# Designing a minibinder for the acidic face of a PepSY-like protein

The target, a putative beta-lactamase-inhibitor-like PepSY-like domain-containing protein from a Pseudomonadota bacterium: MALLLPGWAAADEKVPVDKLPQAVRAAIEQRFPGAELLKAERDVHRGQIEYEVKLRHEGRRYEVEVLENGEIRDIDRDD

The 93-residue starting binder: PLTIAAINVAIDGIKDLKYMPGLSRRDRRILFSGKNDFKKAREDLAKHPGKLPGFSPEEVALMEQIAARAARAAAKGDPTEVVELVKQLNALN

Co-folded model of the target and the binder:
């Protein structure tokens, strides 16, 4: 899976928002009903697969860090 | 120098610090801002090798200090110095 990048393994990998795992999409919808998903990246950090999802909800932008099983690790306001 | 490799190490170290139990919400937001500055610097270098047009020399110097310390701070479990350096970086933005 890991594609070689210059000098070492991929840090972040862009993911189309419609290709996010169902558990991730469900967790985000539950926490941010009706949110507009803007972009997503897949990251492997300390052996865990996580997704960093930028979204807009009620006029504010957020970055949500969520494990592939849907567990939300962090919610940060992006703006 | 602030290379792609140094940036990636800095991002990983900042994420380790962000996920520590007991970190205040304010300190998490500070570290989040620093992580995103490093991601922006990575984008700049990808588009303009060897150049950081989105950052002043003072900002680059702080980012180099953060990158030099983030992994060690994460290994120690002590975010204090990195949080303070990111605060200084934010004050320049």
């Amino acid at each position: 899976m890991a594609l070689l990048l210059p000098g070492w393994a991929a840090a972040d990998e862009k993911v189309p928002v419609d290709k996010l795992p169902q558990a991730v999409r469900a967790a985000i919808e539950q926490r941010f009903p009706g949110a507009e998903l803007l972009k997503a990246e897949r990251d492997v950090h300390r052996g865990q697969i996580e997704y960093e999802v930028k979204l807009r909800h009620e006029g504010r932008r957020y970055e949500v860090e969520v494990l592939e099983n849907g567990e939300i690790r962090d919610i940060d306001r992006d703006d | 120098p602030l290379t792609i490799a140094a940036i990636n190490v800095a991002i990983d170290g900042i994420k380790d610090l962000k996920y520590m139990p007991g970190l205040s919400r304010r300190d998490r937001r500070i570290l989040f801002s620093g992580k995103n500055d490093f991601k922006k610097a990575r984008e700049d270098l990808a588009k303009h090798p060897g150049k950081l047009p989105g950052f002043s020399p003072e900002e680059v110097a702080l980012m180099e200090q953060i990158a030099a310390r983030a992994a060690r701070a994460a290994a120690k479990g002590d975010p204090t110095e990195v949080v303070e350096l990111v605060k200084q970086l934010n004050a320049l933005n």

The site lies mostly on strands rich in carboxylates, including target E41, D43, E50, E52, E63, E65, D74 and D76, with target H45, R46 and R73 nearby. The binder faces it with K15, D16, K18 and Y19 on helix 1 and R28, F32, K35, K39 and R42 on helix 2.

All structures and binding verdicts here come from computation, not experiment. Each step applies one or more swaps to the working design, the best so far, and is judged against it. Residues in the discussion are the binder's unless marked as the target's.

1. Q: After A5M, V9A, D12E and R28E, how well is this binder predicted to bind?
A: Probably far less well, so the start remains the working design. No reliable bound arrangement emerges. R28E replaces a salt bridge to target D74 with a likely repulsion, a plausible cause. On helix 1, A5, V9 and D12 have little or no target contact, but their swaps cannot be ruled out.

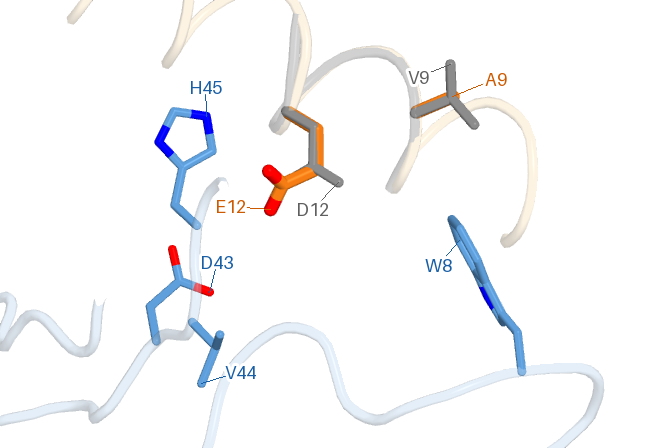
D12E and V9A laid onto the earlier pose near target W8 and H45, with old side chains gray, new ones orange and target residues blue. Dashes in these pictures mark polar contacts in a single prediction; the text goes by what most predictions agree on, which may be fewer bonds.

2. Q: Do R28G and F32L disrupt the binder's modelled association with the target?
A: No, predicted association is promoted, and both swaps are kept. On helix 2, glycine gives up the salt bridge to target D74, while leucine rests against target D76 without phenylalanine's contact to target E63. Y19 gains contact with target D74, and K18 loses its bridge to target E65. These contacts do not readily explain the gain.

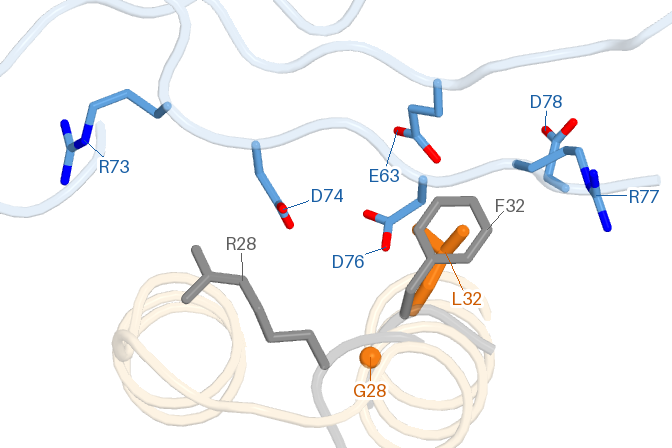
F32L and R28G beside target E63, D74 and D76.

3. Q: With L32F and G77K, would you expect a stronger or weaker binder?
A: Much weaker, by prediction, and both are dropped. L32 had lain against target D76, while loop residue G77 had no lasting contact. The variant cannot be placed with confidence, and this step cannot apportion the blame.

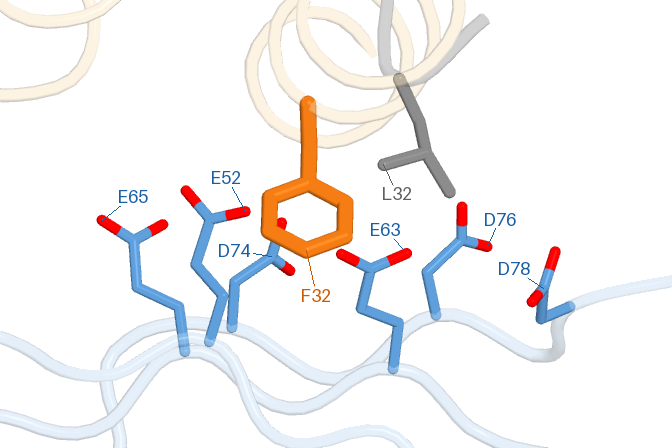
L32F near target E63, D76 and D78.

4. Q: Does the R69I variant outperform the working design at modelled binding?
A: Yes, it is predicted to, and I69 is carried forward. Neither side chain at this helix 3 position steadily touches the target. Elsewhere, K18 regains its bridge to target E65 and L32 meets target E63, so the benefit may be indirect, perhaps through how the helices sit together.

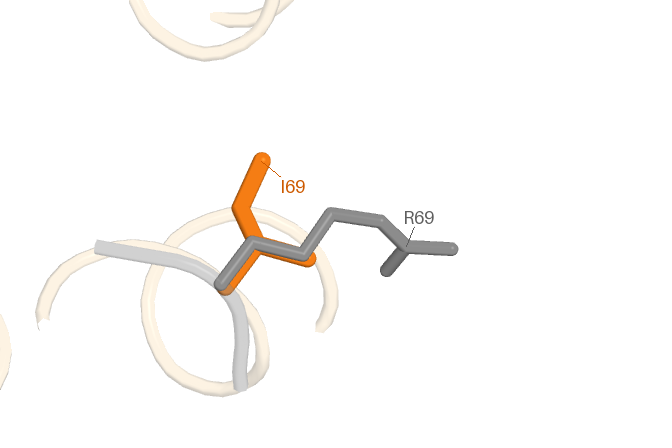
R69I, with no target residue close enough to draw.

5. Q: After Y19R and K35L, how well should this binder bind?
A: Far less well, the prediction says, so neither is kept. Y19 had nestled against target H45, E65, R73 and D74 and hydrogen-bonded to target E50, while K35 had bridged to target E52, E63 and E65. No dependable complex appears; losing either the ring or the lysine's charge could be responsible.

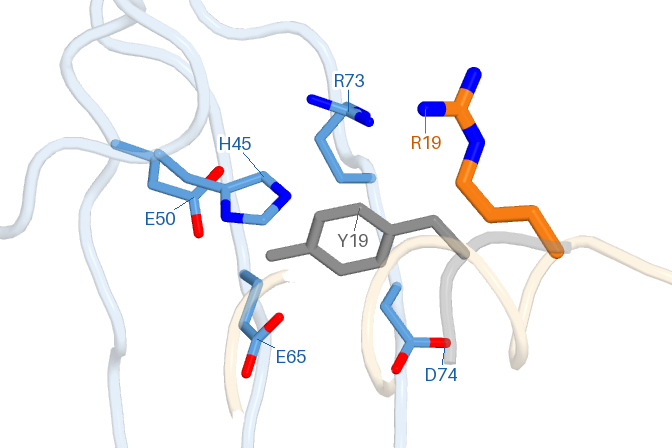
Y19R laid onto the earlier pose near target H45, E50, E65 and R73.

6. Q: Do I4F and N8F disrupt the computed association?
A: Yes, predicted association is severely disrupted, and both are discarded. Early in helix 1, I4 had leaned on target A10 and N8 had grazed target W8 and A9. The bulky rings may not fit there, though the variant's placement is too uncertain to tell.

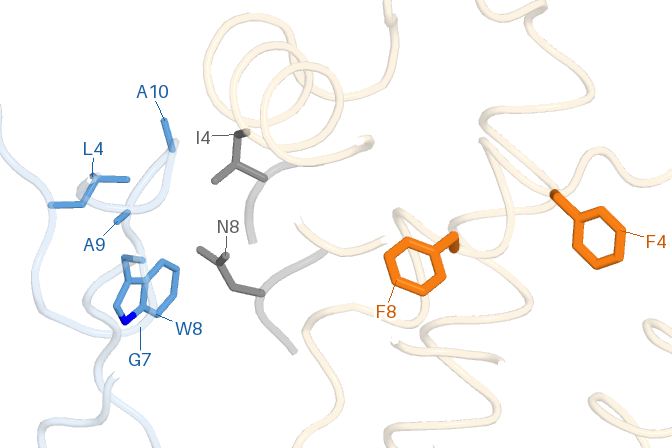
N8F and I4F laid onto the earlier pose near target W8, A9 and A10.

7. Q: If D12T and R29I were made, would you call the result stronger or weaker?
A: A much weaker predicted binder, so the working design stands. Binder D12 had hydrogen-bonded to target H45, and R29 had touched target R77 despite their like charges. Easing that repulsion might seem useful, but the pair yields no trustworthy complex. Losing the histidine contact is one possible reason.

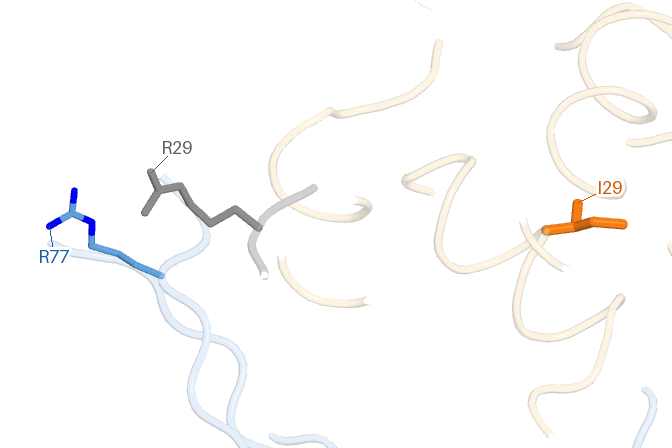
R29I laid onto the earlier pose beside target R77.

8. Q: Does Y19R alone outperform the working design at modelled binding?
A: No, it is predicted to underperform badly and is dropped. Tyrosine's broad packing and its hydrogen bond to target E50 disappear, and arginine sits near the positive target R73 without forming a salt bridge. A new contact between L32 and target D78 apparently cannot compensate.

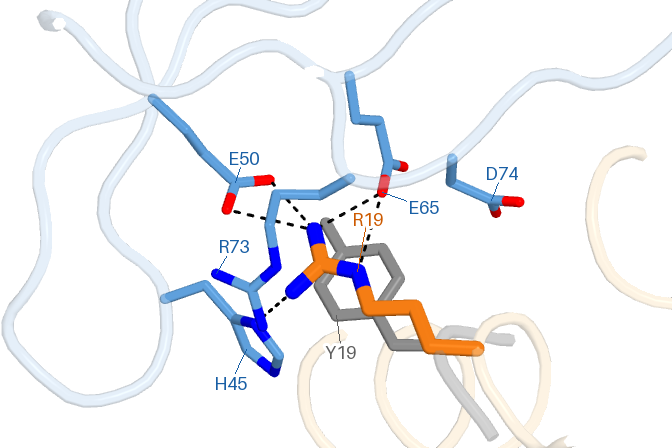
Y19R among target H45, E50, E65, R73 and D74.

9. Q: After G28R, how well is this binder expected to bind?
A: Probably less well, so G28 stays. Glycine only brushes target D76, whereas arginine bridges to target D74 and hydrogen-bonds to the backbone of target I75. These contacts look favorable and leave the decline unexplained.

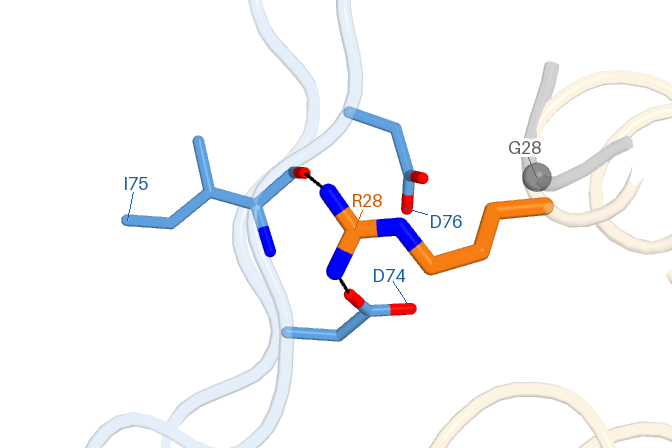
G28R beside target D74, I75 and D76.

10. Q: Does L32F alone disrupt the modelled association?
A: Yes, predicted association suffers greatly, and L32 stays. Leucine touches target E63 and D76; phenylalanine keeps those partners and adds target D78. The larger ring may fit poorly in this version of the binder, but the contacts show no clear cause.

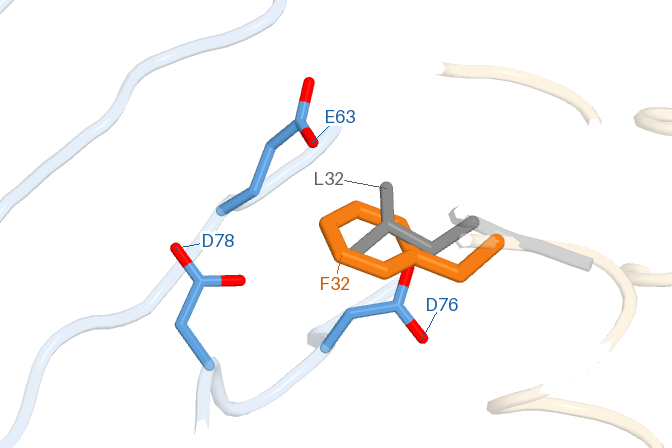
L32F against target E63, D76 and D78.

11. Q: Would K35M give a stronger or weaker binder?
A: Far weaker, as computed, and it is rejected. Lysine had formed salt bridges with target E52, E63 and E65, and the variant finds no convincing position. Methionine has similar reach but no charge, which suggests that this acidic cluster needs a positive partner.

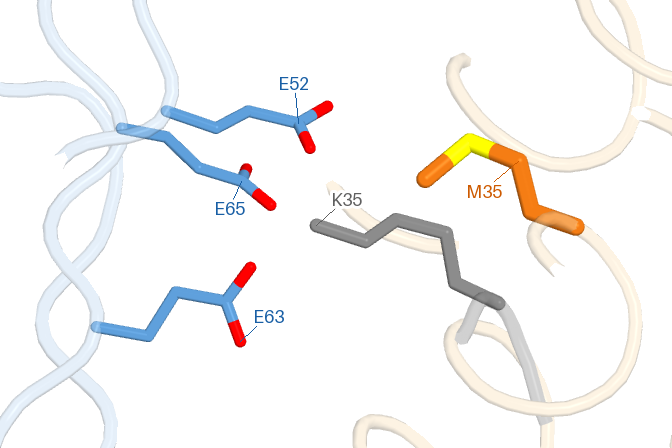
K35M facing target E52, E63 and E65.

12. Q: Does the variant with Y19R, G28R, L32F and E59Q outperform the working design?
A: Yes, it is predicted to bind better, and all four swaps are kept. In place of tyrosine's broad packing, R19 bridges to target E50, E65 and D74, though it remains near target R73. R28 bridges to target D74 and D76, F32 extends leucine's contacts to target D78, and R42 gains a bridge to target D43. Position 59, on helix 3, has no steady contact before or after. The three interface swaps each lose alone, so their value depends on context. Together they may seat the helices so that R19 reaches its acids, although Q59 could also contribute.

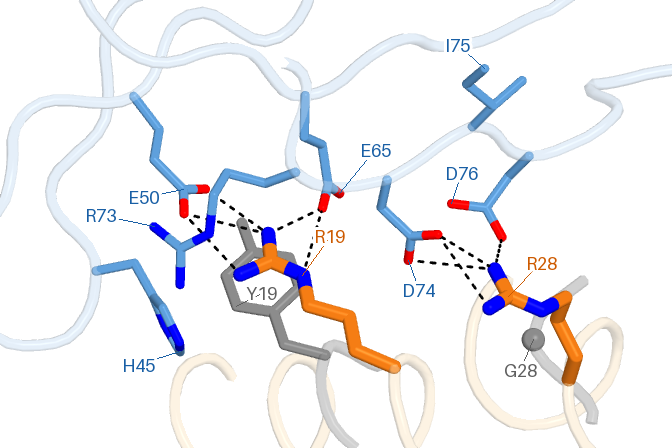
Y19R and G28R near target E50, E65, R73, D74 and D76.

13. Q: After I4L, D12S, F32H and H48N, how well is this binder predicted to bind?
A: Probably far less well, and none is retained. Serine loses binder D12's hydrogen bond to target H45 and only skims target H45 and R46. H32 keeps much of the ring's packing and hydrogen-bonds to target D78, while positions 4 and 48 make little or no contact. K18 also loses bridges to target E65 and D74. A loosened helix 1 may explain the drop, but no swap is isolated.

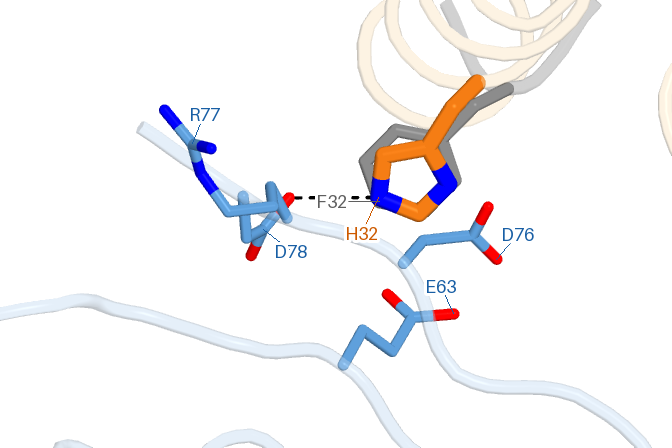
F32H beside target E63, D76 and D78.

14. Q: Do D12E, K18A, R28Y and E43K disrupt the computed association?
A: Yes, predicted association falls sharply, and all are dropped. The swaps alter binder D12's contact with target H45 and remove the charges pairing K18 with target E65, D74 and D76, and R28 with target D74 and D76. E43K turns a partner of target K14 into a like charge. With no credible complex, any of these could matter.

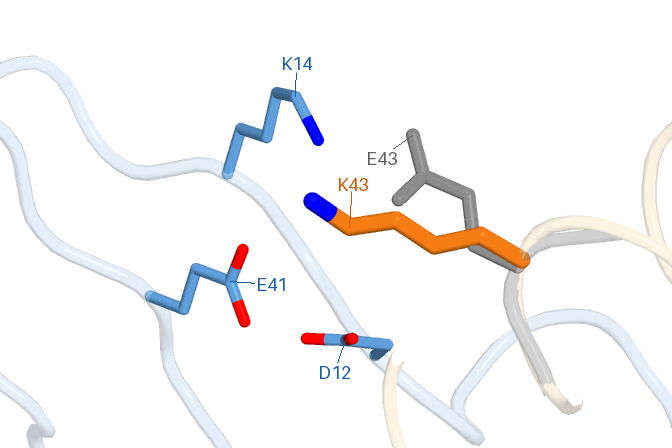
E43K laid onto the earlier pose near target D12, K14 and E41.

15. Q: With K15Y and R29N, would you expect a stronger or weaker binder?
A: Much weaker in the prediction, so neither stays. K15 had bridged to target D43, E50 and E52, and R29 had hydrogen-bonded to the backbone of target D79. The variant's placement is unresolved. A neutral ring among those acids is a likely problem, though R29N may share the blame.

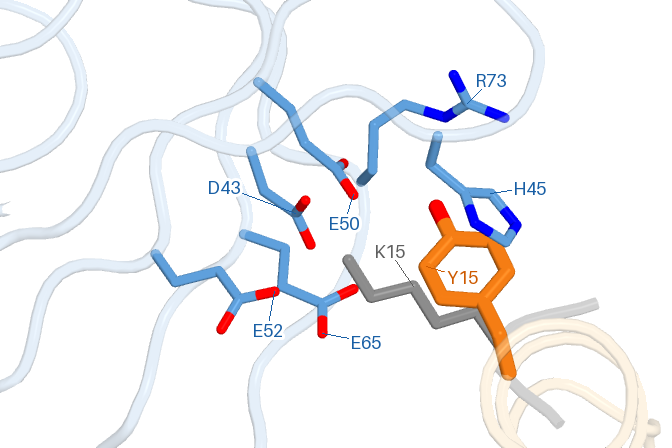
K15Y near target D43, H45, E50 and E52.

16. Q: Does the R42L variant outperform the working design at modelled binding?
A: No, it is predicted to fall far short, and R42 stays. Arginine on helix 2 had bridged to target D12 and D43. Leucine cannot pair with these carboxylates, which probably explains why no reliable complex emerges.

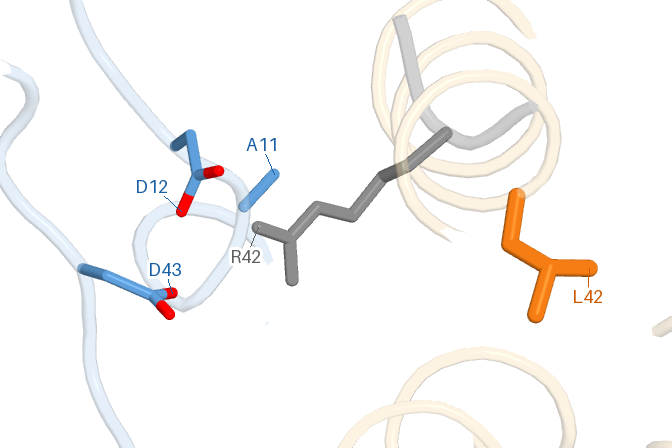
R42L near target A11, D12 and D43.

The best design comes from step 12 and is predicted to bind far better than the start, with a confidently modelled interface. Because positions 28 and 32 revert, its net swaps are Y19R, E59Q and R69I.

Its sequence: PLTIAAINVAIDGIKDLKRMPGLSRRDRRILFSGKNDFKKAREDLAKHPGKLPGFSPEQVALMEQIAAIAARAAAKGDPTEVVELVKQLNALN

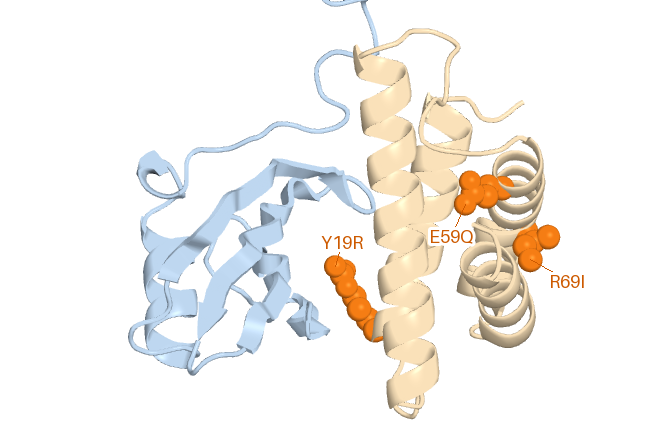
The final complex, target pale blue and binder pale orange, with side chains that differ from the start as orange spheres.

The predictions favor long, positive side chains along both contact helices, each within reach of target carboxylates. Single swaps support K35 and R42 most directly. K15 and K18 are supported by their salt bridges and by losses in combined swaps, and K39 by its contacts alone. Binder acids have places too: D12 and D16 beside target H45 and R46, and E43 opposite target K14.

Positions 19, 28 and 32 are best chosen as a set. The predictions favor Y19 with small G28 and aliphatic L32, or, better still, R19 and R28 with aromatic F32, tested alongside Q59. Away from the interface, they favor isoleucine at 69. They argue against replacing the bridging lysines or R42 with neutral residues, adding bulky rings at 4 and 8 together, and placing arginine near target R73 where it cannot reach an acid.